# Reshaping a nanobody against a bacterial nitrogenase-associated protein

The nanobody covers a largely helical surface of its target, a bacterial nitrogenase-associated protein, where hydrophobic side chains lie beside acidic ones and a loop runs along the edge.

Target sequence: MEVIIYVKPECKNNKKQVEMLQSKNHSVTEKNIFEEEWTKEKLRPFFQNQPLEKWHNPYAPRVKSGEISPKNWDEDQVLAEMIQDNYLIRRPLLQAGDRQDCGFDSDLALELMASADVDEVLVCHQAGKVCD

Starting nanobody: QVQLQESGGGLVQAGGSLRLSCTYSGQISTIRLLGWFRQAPGKERETVATIVIASGRIQYADAVKGRFTISRDNAKDTVYLEMNSLKPEDTAVYYCASLTRIEIGLYEFNWGQGTQVTVSS

Backbone model:
């Protein structure tokens, strides 16, 4: 299946997921999340299956430093802030056909890894530091 | 690690029914998806049915939609596959498996030993 994944280019955790999806014979297209021209309309479908508190990246530098606290933001504010600071977008963003989702443990991610064309399970040996 | 044990396989005539059970144990909090898979002689292992633990989202292979039902009983740490209207082409070894998270971005399957289902014409 053709899968589009939006990642931070140097993030080892995103690379692990790309490799797992490729091991399941998916055609994976990686896109740099920082080079996309995001709009609220383009972002929103990636999050609609997730509770609002899971839309933002809790490891984004401004969140970790305490400069901002997204927990009280509504949907429009979360999306607007993500456009201004792409570090706030929870990674990875996934698209396969008509489906879009976000996160390593999303329904779409898990189902793609368990797809009907399952050969052998490959274990990616990379100690995971959560990317900012 | 997660250990999985299947039961309930056997010989059944076409049109018949079987219910497979799979108990899982060990580090079960790491499980993200549970599923049934099958491998017929000379064929690759294929997905039959899956359930995502967090959302409860279920998917079936097209070949079994409307005939098979996956379910789980959290109190018993058990996932089931109820198979109805069985056909000779359903003959396979059926495996229970978990997709478990080792760390962020890294997953592995844990497999049961399999249980044979044979559907005679």

Residues are numbered sequentially along each chain, not by an antibody scheme. At the start, the binder's three variable loops, CDR1, CDR2 and CDR3, gather around target L110, M113 and A114, while CDR2 also meets the acidic D107 and E111. Every structure and every gain, loss or neutral effect described here is computed, not measured. Each candidate is built from the current lead and compared with it.

## 1. G56A

G56A is predicted to be tolerated, leaving the ranking about the same. Neither glycine nor alanine at this CDR2 position touches the target consistently, so the added methyl group has little to act on. Elsewhere, binder L106 loses its contact with target C124. The starting design remains the lead.

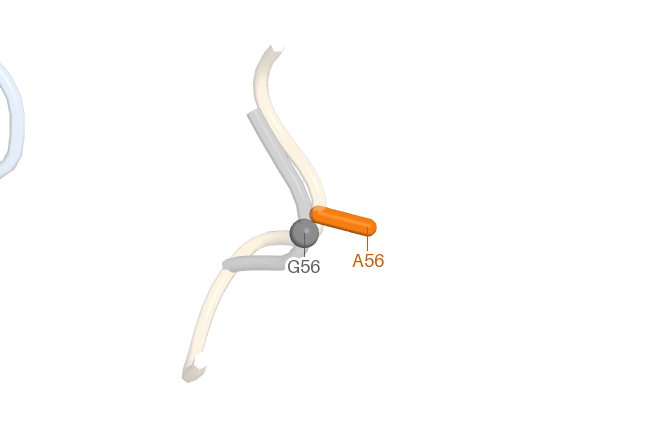
G56A has no target residue close enough to draw; in the close-ups, the old side chain is gray, the new one orange and target residues blue. Each close-up shows one of several predicted models, with close polar atoms joined by dashes; the text goes by what most predictions agree on, which may be fewer bonds.

## 2. S55D

With S55D, predicted affinity decreases sharply. The original CDR2 serine hydrogen-bonds to target D107, whereas the mutant cannot be placed reliably on the target. Aspartate removes the hydroxyl donor and would set one negative charge beside another, a likely reason for the loss. Serine stays.

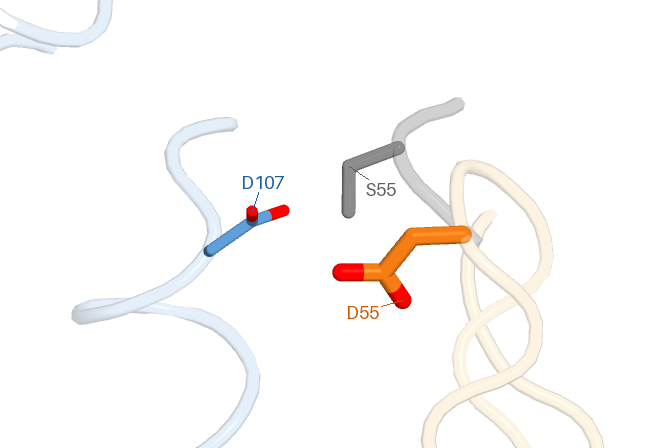
S55D is shown with target D107.

## 3. I104E

The I104E candidate is expected to be a stronger binder. In CDR3, isoleucine rests against target V130; glutamate instead forms a hydrogen bond with target Y59. That polar partnership may be worth more than the hydrophobic contact it replaces, even though binder V52 also loses touch with target D107. This candidate becomes the lead.

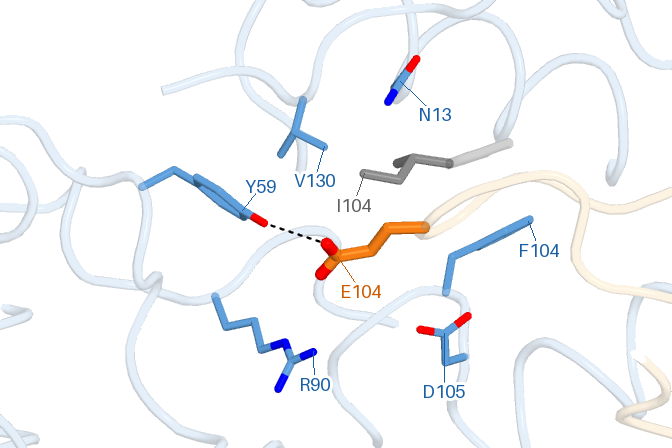
I104E is shown among target N13, Y59, R90, F104, D105 and V130.

## 4. A54K/Y107L

A54K/Y107L ranks about level with the current lead. In CDR2, an alanine with no lasting contact becomes a lysine near the target's own K54, a pairing of like charges. In CDR3, leucine keeps the tyrosine's contacts with target F104 and L110 but gives up D105 and M113.

The binder shifts, bringing its F109 against target M113 and its Q59 against target V121, which may offset the losses. Neither mutation is kept.

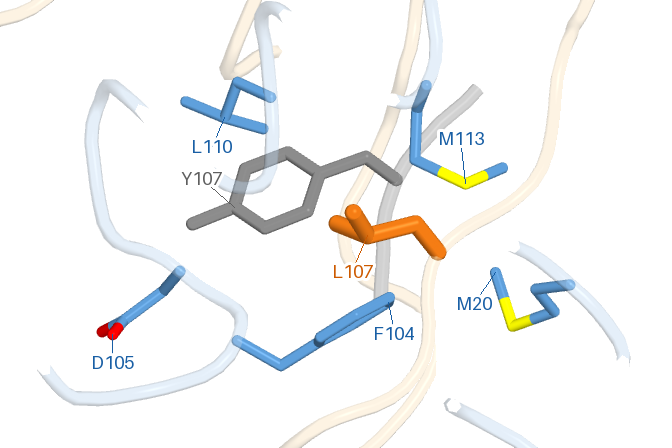
Y107L is shown with target M20, F104, D105, L110 and M113.

## 5. G56A/T100I

Predicted affinity increases with G56A/T100I. The new CDR2 alanine touches target C124, while CDR3 position 100 makes no consistent contact as either threonine or isoleucine. The binder settles differently: its Q59 now meets target V118 and hydrogen-bonds to the backbone of D119, while its E103 leaves target A127 and G128.

G56A alone was neutral, but on an earlier lead, so the gain cannot be assigned to either mutation. Both are carried forward.

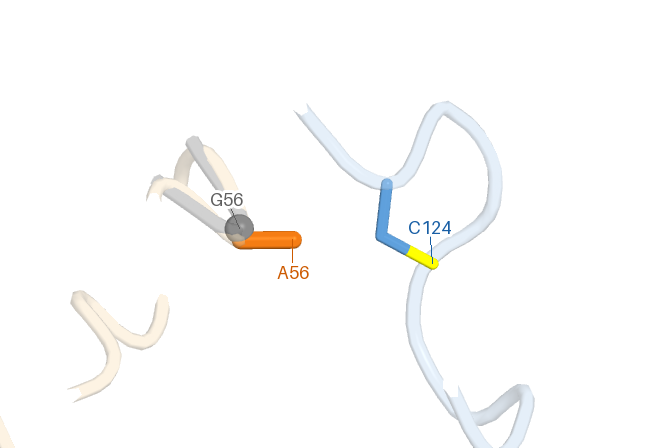
G56A is shown near target C124, with the old binder superimposed on the new pose.

## 6. L99E

L99E is predicted to be severely damaging. This CDR3 leucine lies against target L110 and M113, and with glutamate there is no dependable model of the complex. Burying a carboxylate between hydrophobic side chains would strip away its water without supplying a polar partner, which probably explains the result. The lead keeps L99.

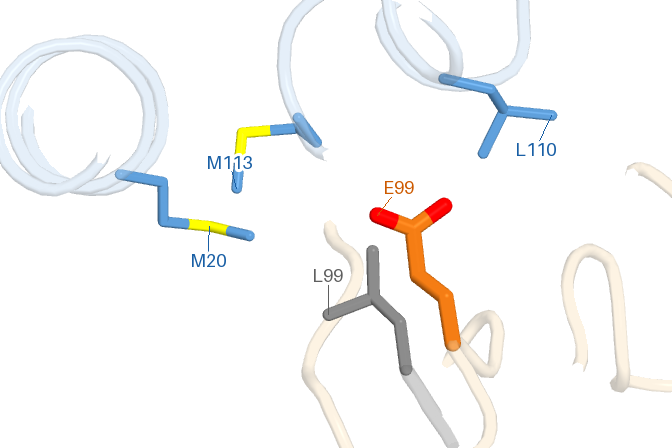
L99E is shown with target M20, L110 and M113.

## 7. E104S/F109V

The CDR3 pair E104S/F109V ranks far worse. In the current lead, binder E104 only grazes target N13, and serine makes no regular contact. Binder F109 spans target M20, K24, M113 and A114, whereas valine merely brushes K24 and M113.

The binder moves, and its framework T47 loses a hydrogen bond to the backbone of target A114. Removing the ring looks like the larger disturbance, though this pair cannot separate the two effects. Both mutations are dropped.

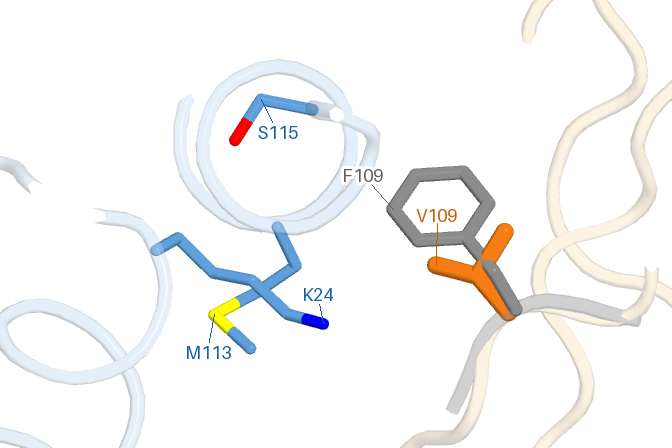
F109V is shown with target K24, M113 and S115, with the old binder overlaid on the new pose.

## 8. R32K/R57Y/L106N

R32K/R57Y/L106N is expected to be a much weaker binder. In the lead, CDR1 R32 leans on target L110 and CDR3 L106 on target K16. CDR2 R57, although near the like charge of target R99, touches D107, forms a salt bridge with E111 and hydrogen-bonds to the backbone of D119.

The mutant's placement is too uncertain to read new contacts. Tyrosine cannot supply the salt bridge, but any of the mutations could contribute. None is retained.

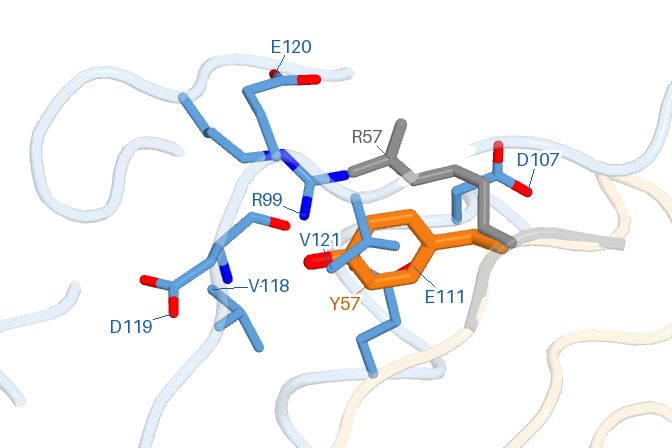
R57Y is shown near target R99, D107, E111 and D119, with the variant laid onto the earlier pose.

## 9. R32V/R57N

R32V/R57N is predicted to bind far more weakly. Valine preserves the CDR1 contact with target L110. The short, neutral asparagine in CDR2 still hydrogen-bonds to target E111, but loses the salt bridge and the contacts with D107 and D119. Binder Q59 and K65 also lose their links to target D119.

This suggests that arginine's reach and charge suit the acidic patch, although R32V may share responsibility. The lead is unchanged.

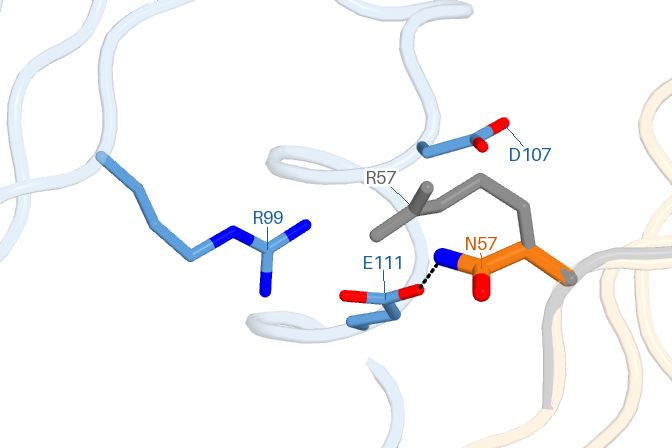
R57N is shown with target R99, D107 and E111, with the old binder superimposed on the new pose.

## 10. L99K

Predicted affinity falls steeply with L99K. The leucine's contacts with target L110 and M113 give way to a complex that cannot be modelled with confidence. Lysine has a long hydrocarbon stem, yet fares badly just as glutamate does, suggesting that this spot resists charge of either sign. The mutation is discarded.

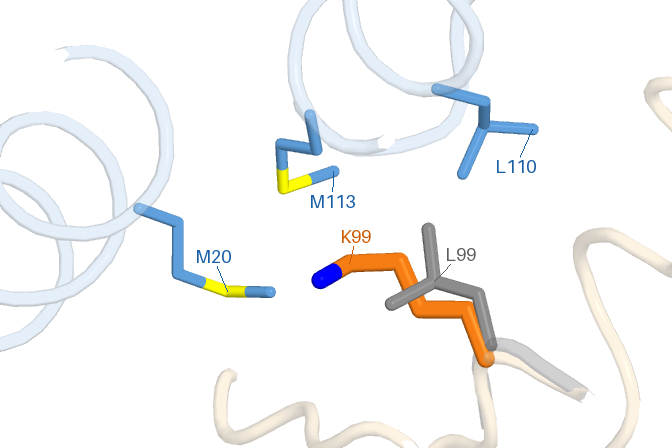
L99K is shown with target M20, L110 and M113, with the variant overlaid on the earlier pose.

## 11. S55G/F109L

The S55G/F109L candidate ranks much worse. Glycine removes the CDR2 hydroxyl that bonds to target D107, and leucine replaces the CDR3 ring lying across target M20, K24, M113 and A114. No trustworthy binding arrangement emerges. Weakening both a polar and a hydrophobic attachment could explain this, but their shares are unknown. The lead stands.

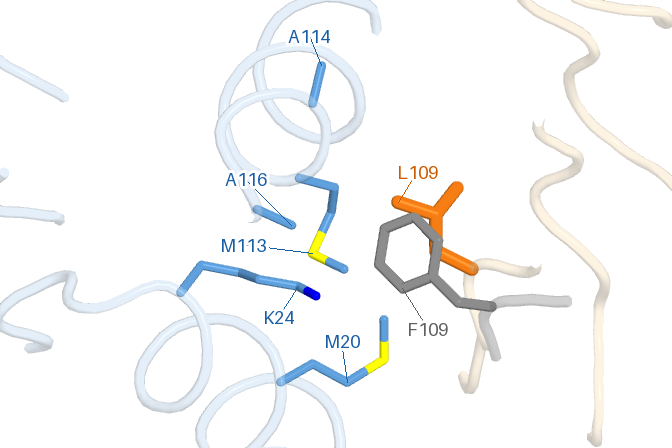
F109L is shown with target M20, K24, M113, A114 and A116.

## 12. F109V

On its own, F109V is predicted to be highly damaging. Valine keeps no stable hold on the surface that phenylalanine covers, from target M20 and K24 to M113 and A114. As the binder shifts, its V52 leaves target L110 and its Q59 leaves V118 and D119.

This mutation is therefore enough to produce a large loss like that of candidate 7. Valine is hydrophobic but apparently too short, and phenylalanine stays.

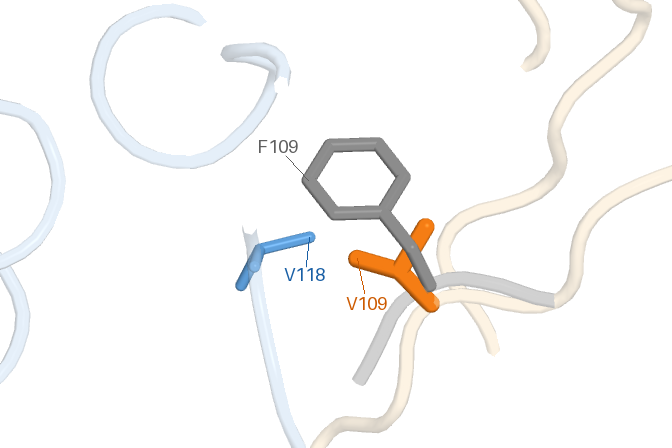
F109V is shown with target V118, with the old binder laid onto the new pose.

## 13. L99D

L99D is expected to give a far weaker binder. Once more, replacing the leucine that meets target L110 and M113 leaves no reliable bound structure. Aspartate resembles leucine in shape but is charged, which strengthens the inference that this position needs a nonpolar side chain. The lead is retained.

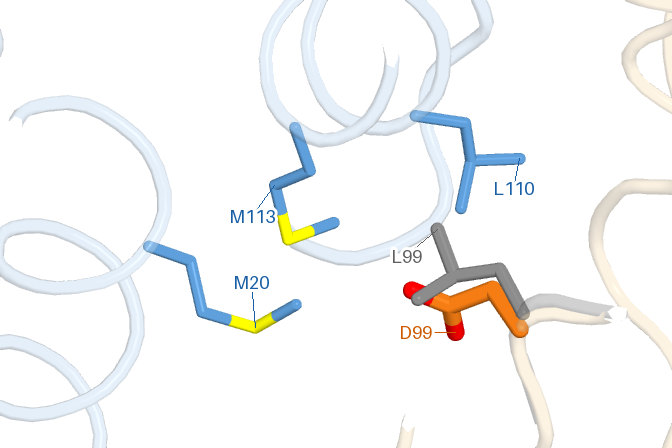
L99D is shown with target M20, L110 and M113, with the variant superimposed on the earlier pose.

## 14. V52I/Y107L

V52I/Y107L is predicted to bind more weakly. The larger CDR2 isoleucine keeps valine's contacts with target L110 and E111 and adds D107. In CDR3, leucine still meets target F104 and L110, but loses tyrosine's contacts with M20, D105 and M113 and its hydrogen bond to the F104 backbone. The binder shifts, breaking the salt bridge between its K65 and target D119.

Y107L was tolerated in candidate 4, so the cost may come from V52I or from the changed lead, in which tyrosine does more. Neither mutation is adopted.

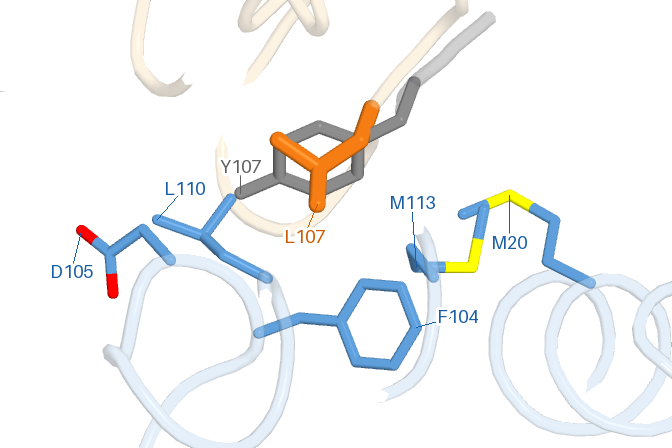
Y107L is shown among target M20, F104, D105, L110 and M113.

## 15. F109W

F109W leaves predicted affinity essentially unchanged. Of phenylalanine's partners on the target, tryptophan retains only A114. Elsewhere, binder T47 gains a hydrogen bond to target K24, and binder R101 forms a salt bridge with target D105. These gains may compensate, or a large aromatic ring may matter more than its exact contacts. The lead keeps phenylalanine.

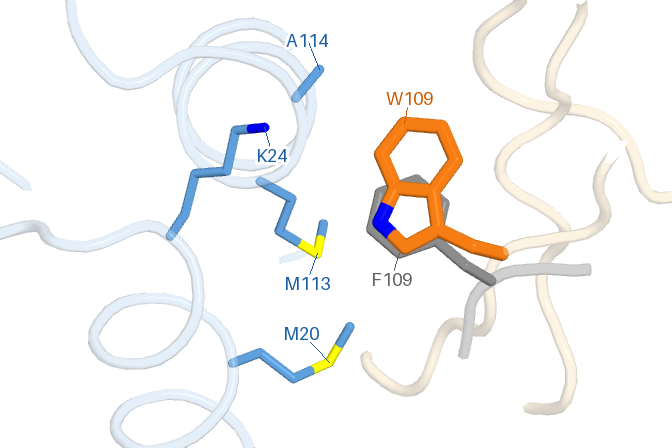
F109W is shown with target M20, K24, M113 and A114.

## 16. A54S/I58V/R101Q

A54S/I58V/R101Q is predicted to be advantageous. In CDR2, serine just reaches target D107, where alanine had no regular partner. Isoleucine skims target V121, L122 and C131, while the smaller valine skims only L122. CDR3 position 101 has no persistent contact as arginine or glutamine, and binder T47 loses its contact with target S115.

These small differences do not explain the gain, and no single mutation can be credited. All three are kept.

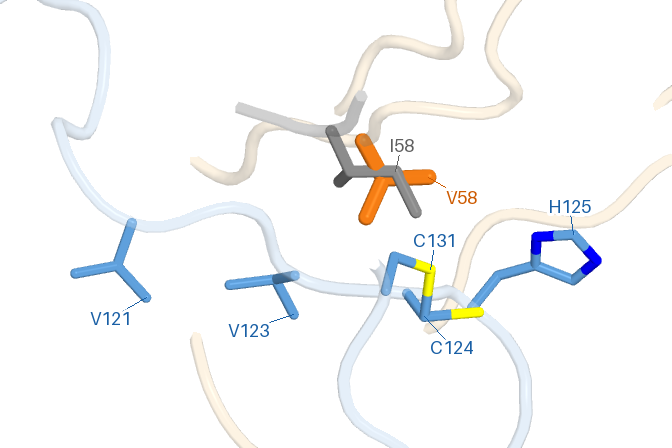
I58V is shown with target V121, V123, C124, H125 and C131.

## The resulting design

The best design is candidate 16, which carries A54S/G56A/I58V/T100I/R101Q/I104E. It ranks far better than the start, and its interface is modelled with confidence.

Final nanobody: QVQLQESGGGLVQAGGSLRLSCTYSGQISTIRLLGWFRQAPGKERETVATIVISSARVQYADAVKGRFTISRDNAKDTVYLEMNSLKPEDTAVYYCASLIQIEEGLYEFNWGQGTQVTVSS

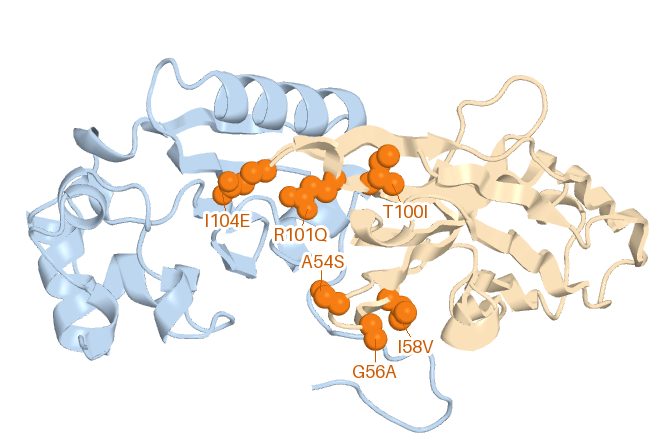
The final complex shows the target in pale blue and the binder in pale orange, with side chains that differ from the start as orange spheres.

## What this target wants from a binder

The predictions favor hydrophobic cover over target L110, M113, A114 and M20. Binder position 99 suits leucine, and charge of either sign is best avoided there. Position 109 suits a large aromatic, phenylalanine or tryptophan, whereas valine appears too small. Binder R32, L33, V52 and Y107 complete this cover, although the evidence for needing tyrosine at 107 is mixed.

At the acidic edge, the predictions favor a small hydrogen-bond donor, binder S55, facing target D107, and disfavor aspartate there. A long, positive side chain, binder R57, appears to suit target E111, though it was only replaced alongside other mutations. Binder Q59 and K65 extend the polar attachment to target D119.

Around the rim, glutamate is favored over isoleucine at binder position 104, where it can hydrogen-bond to target Y59. The other predicted gains come from grouped mutations at positions that touch the target lightly or not at all, with the hydrophobic center and its polar neighbors left in place.